A methionine on a helix of the Rap1a immunity protein domain-containing protein from Alteromonadales lay at the heart of the target site, amid a largely nonpolar patch rimmed by charges. All structures and binding effects described here were predicted by computation, and none was measured.

Target sequence: MKKFFLLIMMVVSTSVNATSNSEVDDYCLDFGMLMGALIITKANGEPIDLSAVVQRGKMIANSYGTPNFQSWAGNFSTTIIRKIAKMPYSEVHDIYNQNQRDLVQLTASFKHVCRSQIN

Starting minibinder, 71 residues: MSRERRREAAAEIARRILGHGLPPRPRARRLLRSSSDEEIGREILRAMRRDLERDPSAPEEVIEVLREYEE

Backbone model:
């Protein structure tokens, strides 16, 4: 178990059980791809428009599930996005390298963490 | 493909995801229960490739890298 997964799990502790498994999987996949893109962009030293990324995460959250799930997912994505934005570059590089500097692997890792937060 | 070209294309893909969002794709329930997480990530990238192939301003290098993910 790597620091990366422990850090994410420490951020969100509330579970939600208000939507179908297929919609949870759709949300977590889109979330994972957005986070992978965020890690790559930050690891490359490119500027992050934080408010735009937060808004993108909310748009993804509003695409799936019930209103209760969407509210939870919006908070979850905003929290994680803000955490990554404040993260030291050394930690961002650790996440990037641990996932072979690969968008698909990063997506899978973030999807897995996301899925573990939802019943 | 050179590591430099791949890295530059991955950076452009990431910028497009952050700026334009994700393309429409098949619902995950068909993909996730029968596929690895990596294959599902590839489905999103495949959808992006299809959209970019319809865009005459899209960089050919990005399309080439996206095709390689479909392996």
């Amino acid at each position: 178990m790597k620091k990366f997964f422990l850090l994410i799990m420490m951020v969100v502790s509330t579970s939600v059980n208000a939507t179908s498994n297929s919609e949870v999987d759709d949300y977590c996949l889109d979330f994972g791809m957005l986070m992978g893109a965020l890690i790559i962009t930050k690891a490359n030293g490119e500027p992050i428009d934080l408010s735009a990324v937060v808004q993108r995460g909310k748009m993804i959250a509003n695409s799936y599930g019930t209103p209760n799930f969407q509210s939870w997912a919006g908070n979850f994505s905003t929290t994680i996005i803000r955490k990554i934005a404040k993260m030291p570059y050394s930690e961002v590089h650790d996440i990037y390298n641990q996932n072979q500097r690969d968008l698909v692997q990063l997506t899978a890792s973030f999807k897995h963490v996301c899925r573990s937060q939802i019943n | 493909m050179s590591r430099e070209r791949r890295r530059e294309a991955a950076a452009e893909i990431a910028r497009r995801i952050l700026g334009h969002g994700l393309p429409p794709r098949p619902r995950a329930r068909r993909l996730l229960r029968s596929s690895s997480d990596e294959e599902i990530g590839r489905e999103i990238l495949r959808a992006m490739r299809r959209d970019l192939e319809r865009d005459p301003s899209a960089p050919e290098e990005v399309i080439e890298v996206l095709r390689e993910y479909e392996e």

That methionine, target M33, met binder I17 from helix 1, L22 from the following loop, and I44 and L45 from helix 2. Each variant carried edits to the binder and was compared with the reference, the best design up to that point.

R15N replaced a helix 1 arginine that lay against target E46 and formed a salt bridge with it. The predicted effect was strongly negative, and no reliable pose emerged. The short, neutral asparagine probably could not replace that charge pair.

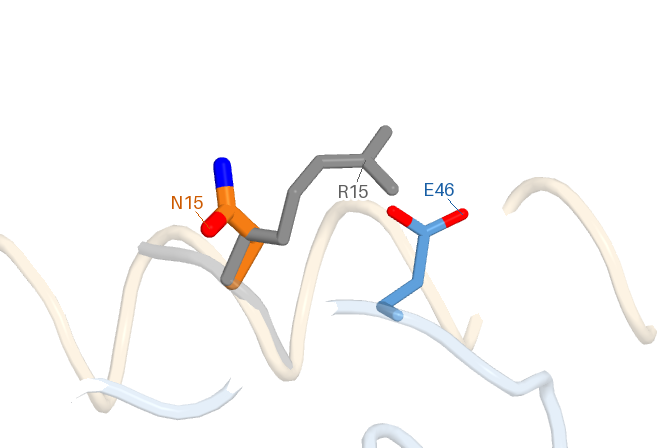
R15N near target E46, with the old side chain gray, the new one orange and target residues blue. The close-ups each come from a single predicted structure, whose polar contacts are dashed; a bond that most other predictions lack is treated as absent in the text.

I17A trimmed the isoleucine that rested on target M33, L34 and A37. It came out far behind in the prediction, without a dependable binding geometry. A methyl group presumably left this nonpolar patch poorly covered.

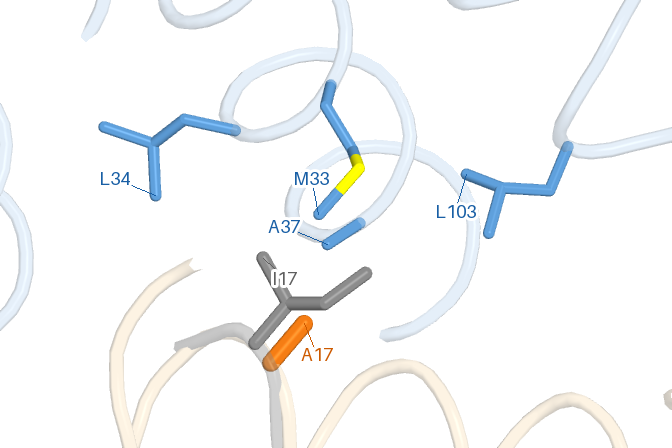
I17A with target M33, L34, A37 and L103.

R15F put an aromatic ring in place of the arginine paired with target E46. The variant fell far behind, its placement uncertain. With asparagine and phenylalanine both faring badly, arginine's charge and reach seemed more important than bulk.

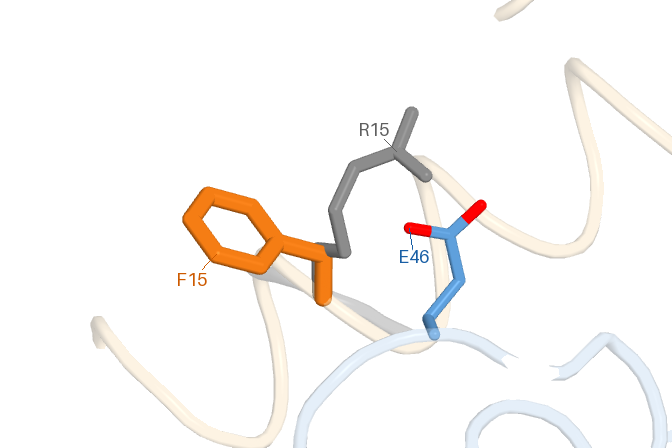
R15F beside target E46.

L18F enlarged the helix 1 leucine nestled among target A37, L38, T41 and V53. The predicted effect was large and negative, leaving no trustworthy pose. The rigid ring may have been too big for the space.

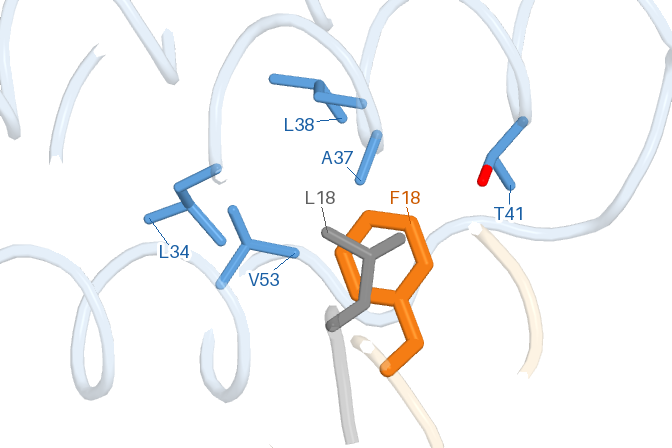
L18F among target L34, A37, L38, T41 and V53.

R29F changed a loop arginine that had no consistent target contact. The prediction was about level, and the edit was not kept. Binder R25 and D37 gained packing against target D26 and K111, respectively, but the phenylalanine found no steady partner, which probably explained the indifference.

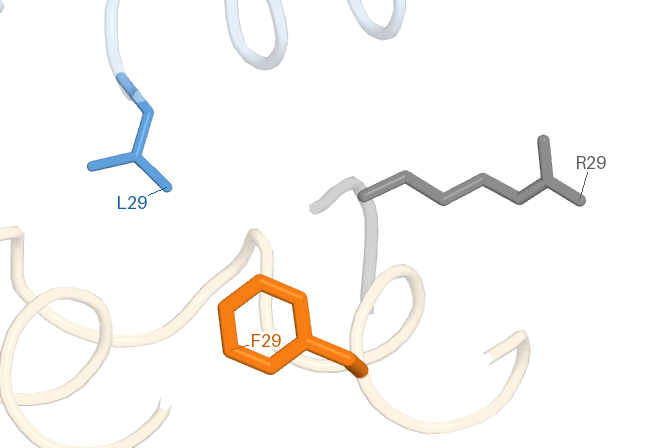
R29F near target L29, with the old binder overlaid on the new pose.

I17D+L18Y altered two neighbors that together covered target M33, L34, A37, L38, T41 and V53. The pair came out far behind and could not be placed reliably. Burying a carboxylate, crowding in a ring, or both could have been responsible.

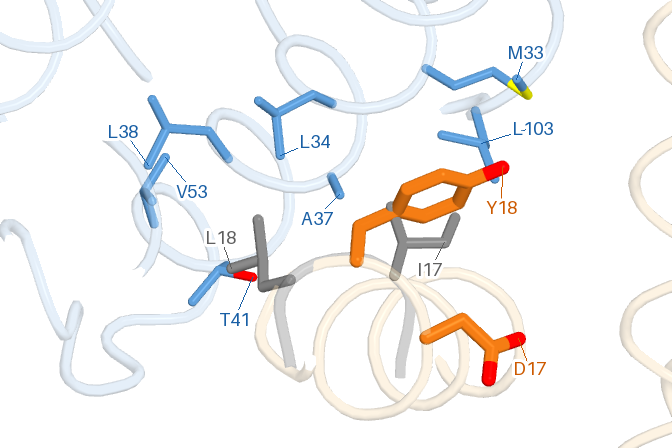
I17D+L18Y with target M33, L34, A37, L38, T41, V53 and L103.

R16Y exchanged a helix 1 arginine with no lasting hold on the target. Its predicted effect was neutral, so the starting design remained the reference. Tyrosine made no steady contact either, suggesting a position outside the interface.

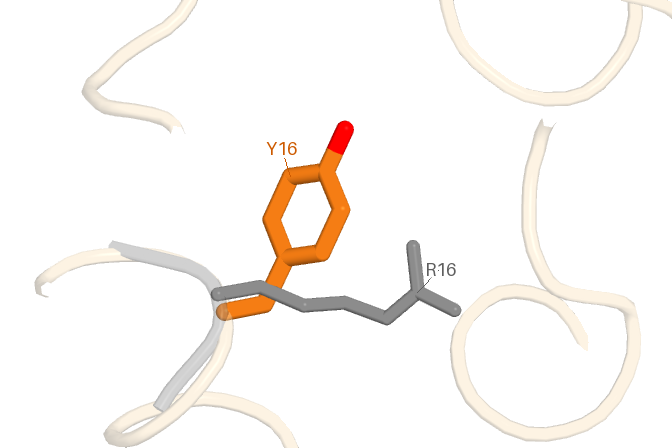
R16Y, with no target residue near enough to draw.

G41V added a side chain in helix 2, where glycine had only grazed target L29, M33 and V104. The variant came out ahead in the prediction and became the reference. Valine packed against target M33, V104 and T107, probably filling a gap with nonpolar surface. Nearby contacts shifted too: binder R33 gained a salt bridge to target D26, for example, while binder I17 lost touch with target M33.

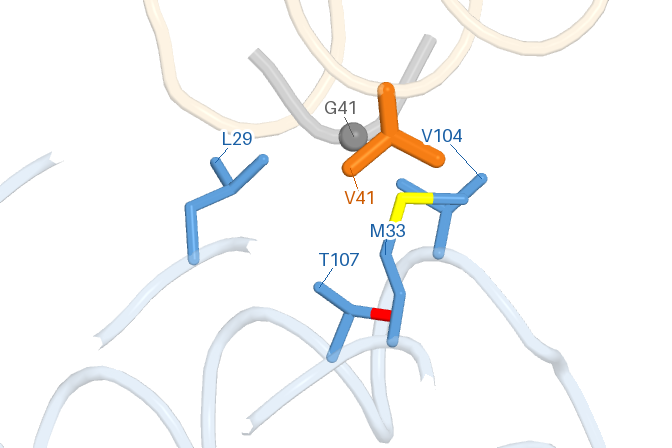
G41V with target L29, M33, V104 and T107.

R33D+E38V reversed the charge of the loop arginine that touched target S22 and paired with D26, and replaced a helix 2 glutamate lying on target V104. The predicted effect was negative. Valine kept the V104 contact, but aspartate had no steady partner. The lost salt bridge was a plausible cause, though neither edit was tried alone.

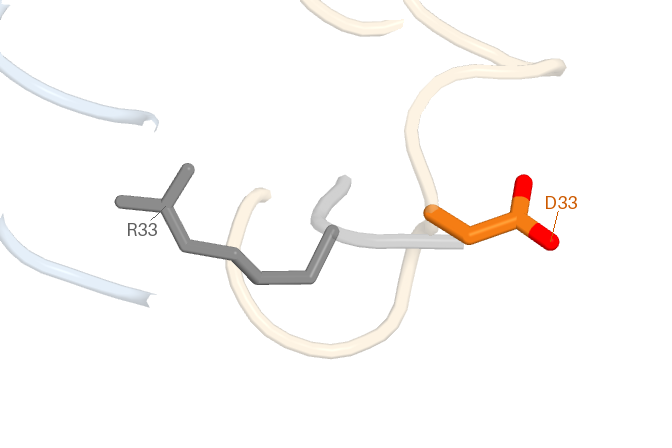
R33D, with the old binder overlaid on the new pose and no target residue in drawing range.

L18A+L45F shrank the leucine facing target A37, L38, T41 and V53, whose backbone also bonded to target R56, and enlarged a helix 2 leucine touching target L103. This variant landed far behind, with no convincing pose. Lost packing at position 18 or crowding at 45 might have accounted for it.

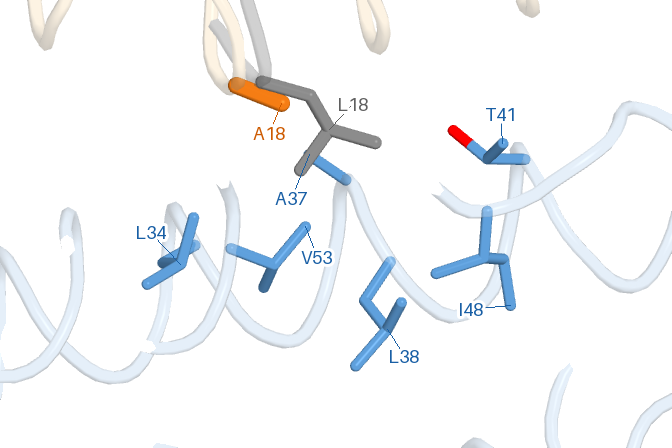
L18A with target L34, A37, L38, T41, I48 and V53.

I40L moved the branch point of a helix 2 side chain resting on target L29. The predicted effect was positive, and the edit joined G41V in the reference. Leucine still touched L29, while binder D37 shifted its packing from target K111 to A108 and binder L18 lost its backbone bond to target R56. These contacts did not explain the gain; leucine's greater preference for helices may have contributed.

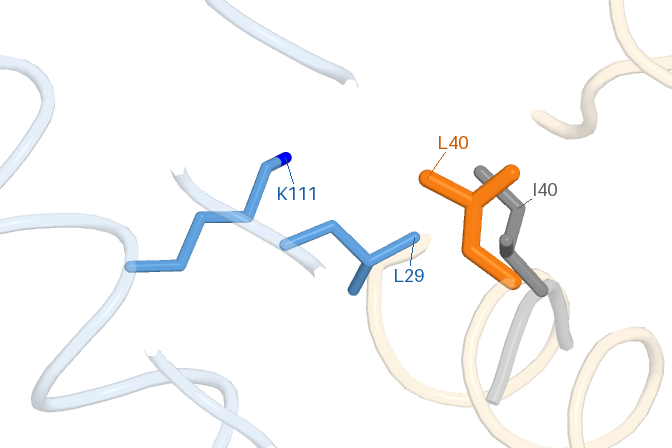
I40L with target L29 and K111.

I44S put a small polar residue where a helix 2 isoleucine had covered target L29 and M33. It came out roughly even and was not carried forward. Serine only brushed those residues, but among other shifts binder I13 and I17 gained contacts with target L103 and M33, respectively, perhaps offsetting the loss.

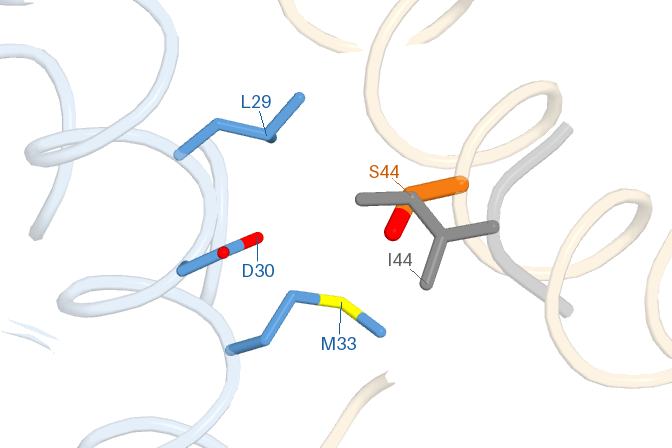
I44S with target L29, D30 and M33.

G19S+D37K changed a helix 1 glycine whose backbone bonded to target R56, and a helix 2 aspartate that touched target A108, paired with K111 and hydrogen-bonded to H112. The prediction put it far behind. Serine preserved the backbone bond, whereas lysine retained only the A108 contact. Placing a positive charge near target K111 was the likelier cause, although a cost from serine could not be excluded.

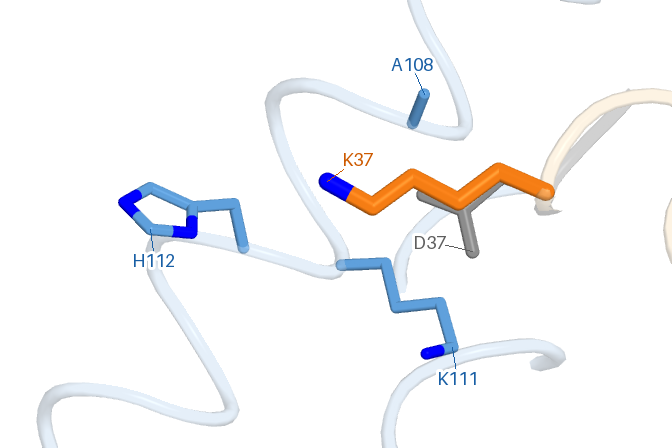
D37K with target A108, K111 and H112.

A9L+L18V enlarged a helix 1 alanine without steady target contacts and shortened the leucine against target A37, L38, T41 and V53. The pair came out ahead, and both edits entered the reference. Binder L9 found no regular partner, while V18 touched target A37 and made a backbone hydrogen bond to R56. Binder Y69 lost its hydrogen bond to target D102. The smaller valine may have let helix 1 settle better, but neither edit could be credited separately.

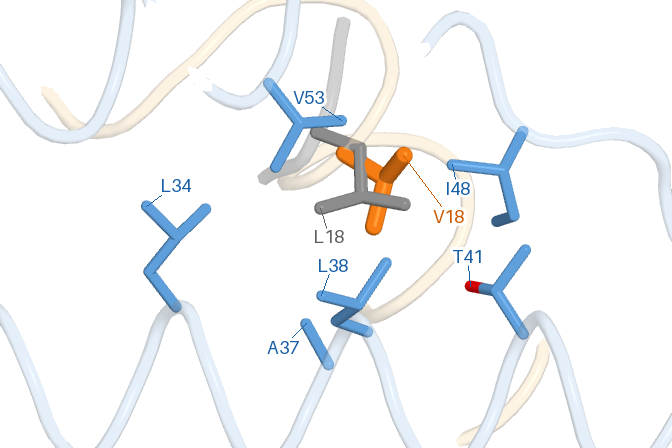
L18V with target L34, A37, L38, T41, I48 and V53.

D37W+V41M replaced the aspartate engaging target A108 and K111 and the valine seated on target M33, V104 and T107. A strongly negative predicted effect followed. Neither new residue held a steady contact, and binder E38, L40 and L45 also lost packing, suggesting that the added bulk displaced helix 2.

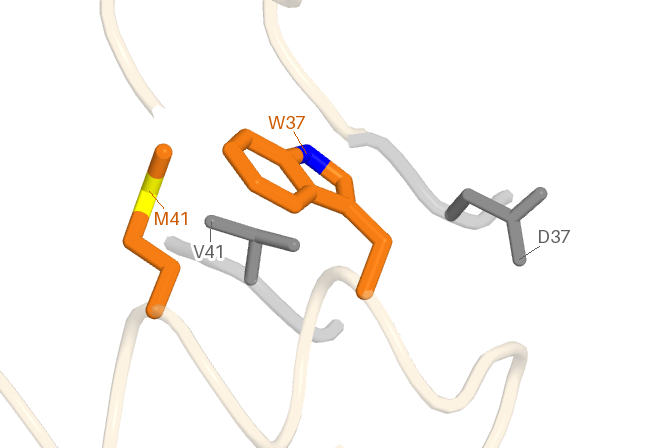
D37W+V41M, with the old binder overlaid on the new pose and no target residue close enough to show.

R6Q+H20L edited both ends of helix 1, where arginine formed a salt bridge with target D102 and histidine skimmed target R56. The variant trailed far behind in the prediction, with no reliable pose. Losing the charge pair may have mattered, but the leucine's share remained unknown.

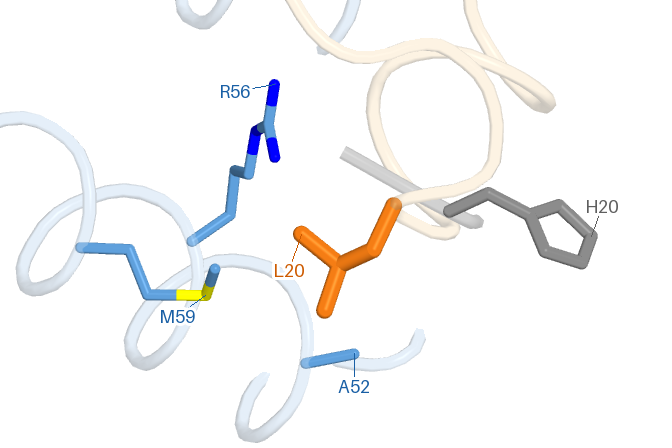
H20L with target A52, R56 and M59.

I17L substituted an isomer for the isoleucine on target L34 and A37. The predicted effect was strongly negative, and the binder's placement became uncertain. Taken with the alanine and aspartate variants, this suggested that the position needed isoleucine's particular shape as well as its nonpolar character.

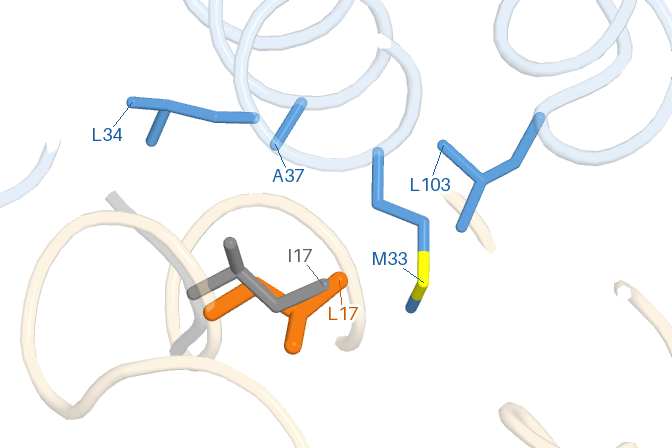
I17L with target M33, L34, A37 and L103.

The best design overall was A9L+L18V+I40L+G41V, which came out far ahead of the start in the prediction and had a confidently modelled interface.

Final sequence: MSRERRRELAAEIARRIVGHGLPPRPRARRLLRSSSDEELVREILRAMRRDLERDPSAPEEVIEVLREYEE

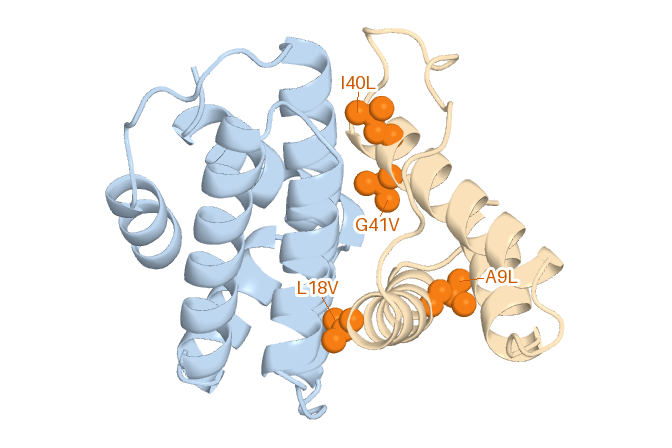
The final complex, with the target pale blue, the binder pale orange and side chains that differ from the start as orange spheres.

The predictions favored a closely fitted aliphatic core. On binder helix 1, that meant isoleucine at 17 against target L34 and A37, and a modest branched residue at 18, with valine doing best in the company of L9. On helix 2, it meant leucine at 40 against target L29 and valine at 41 against target M33, V104 and T107. Binder A14, L22 and L45 added packing but were never edited alone. Position 44 tolerated serine, and 16 and 29 accepted aromatic rings without benefit.

Around that core, the predictions favored complementary charges, most clearly binder R15 opposite target E46. Combined edits gave less direct support for keeping binder D37 near target K111, R6 near target D102, and arginine at 33, while the salt bridges from binder R25 to target D26 and D30 were never tested by an edit there. The changes to avoid, by these predictions, were removing or reversing those charges, reshaping I17, placing a ring at 18, and adding bulk at 37 and 41 together.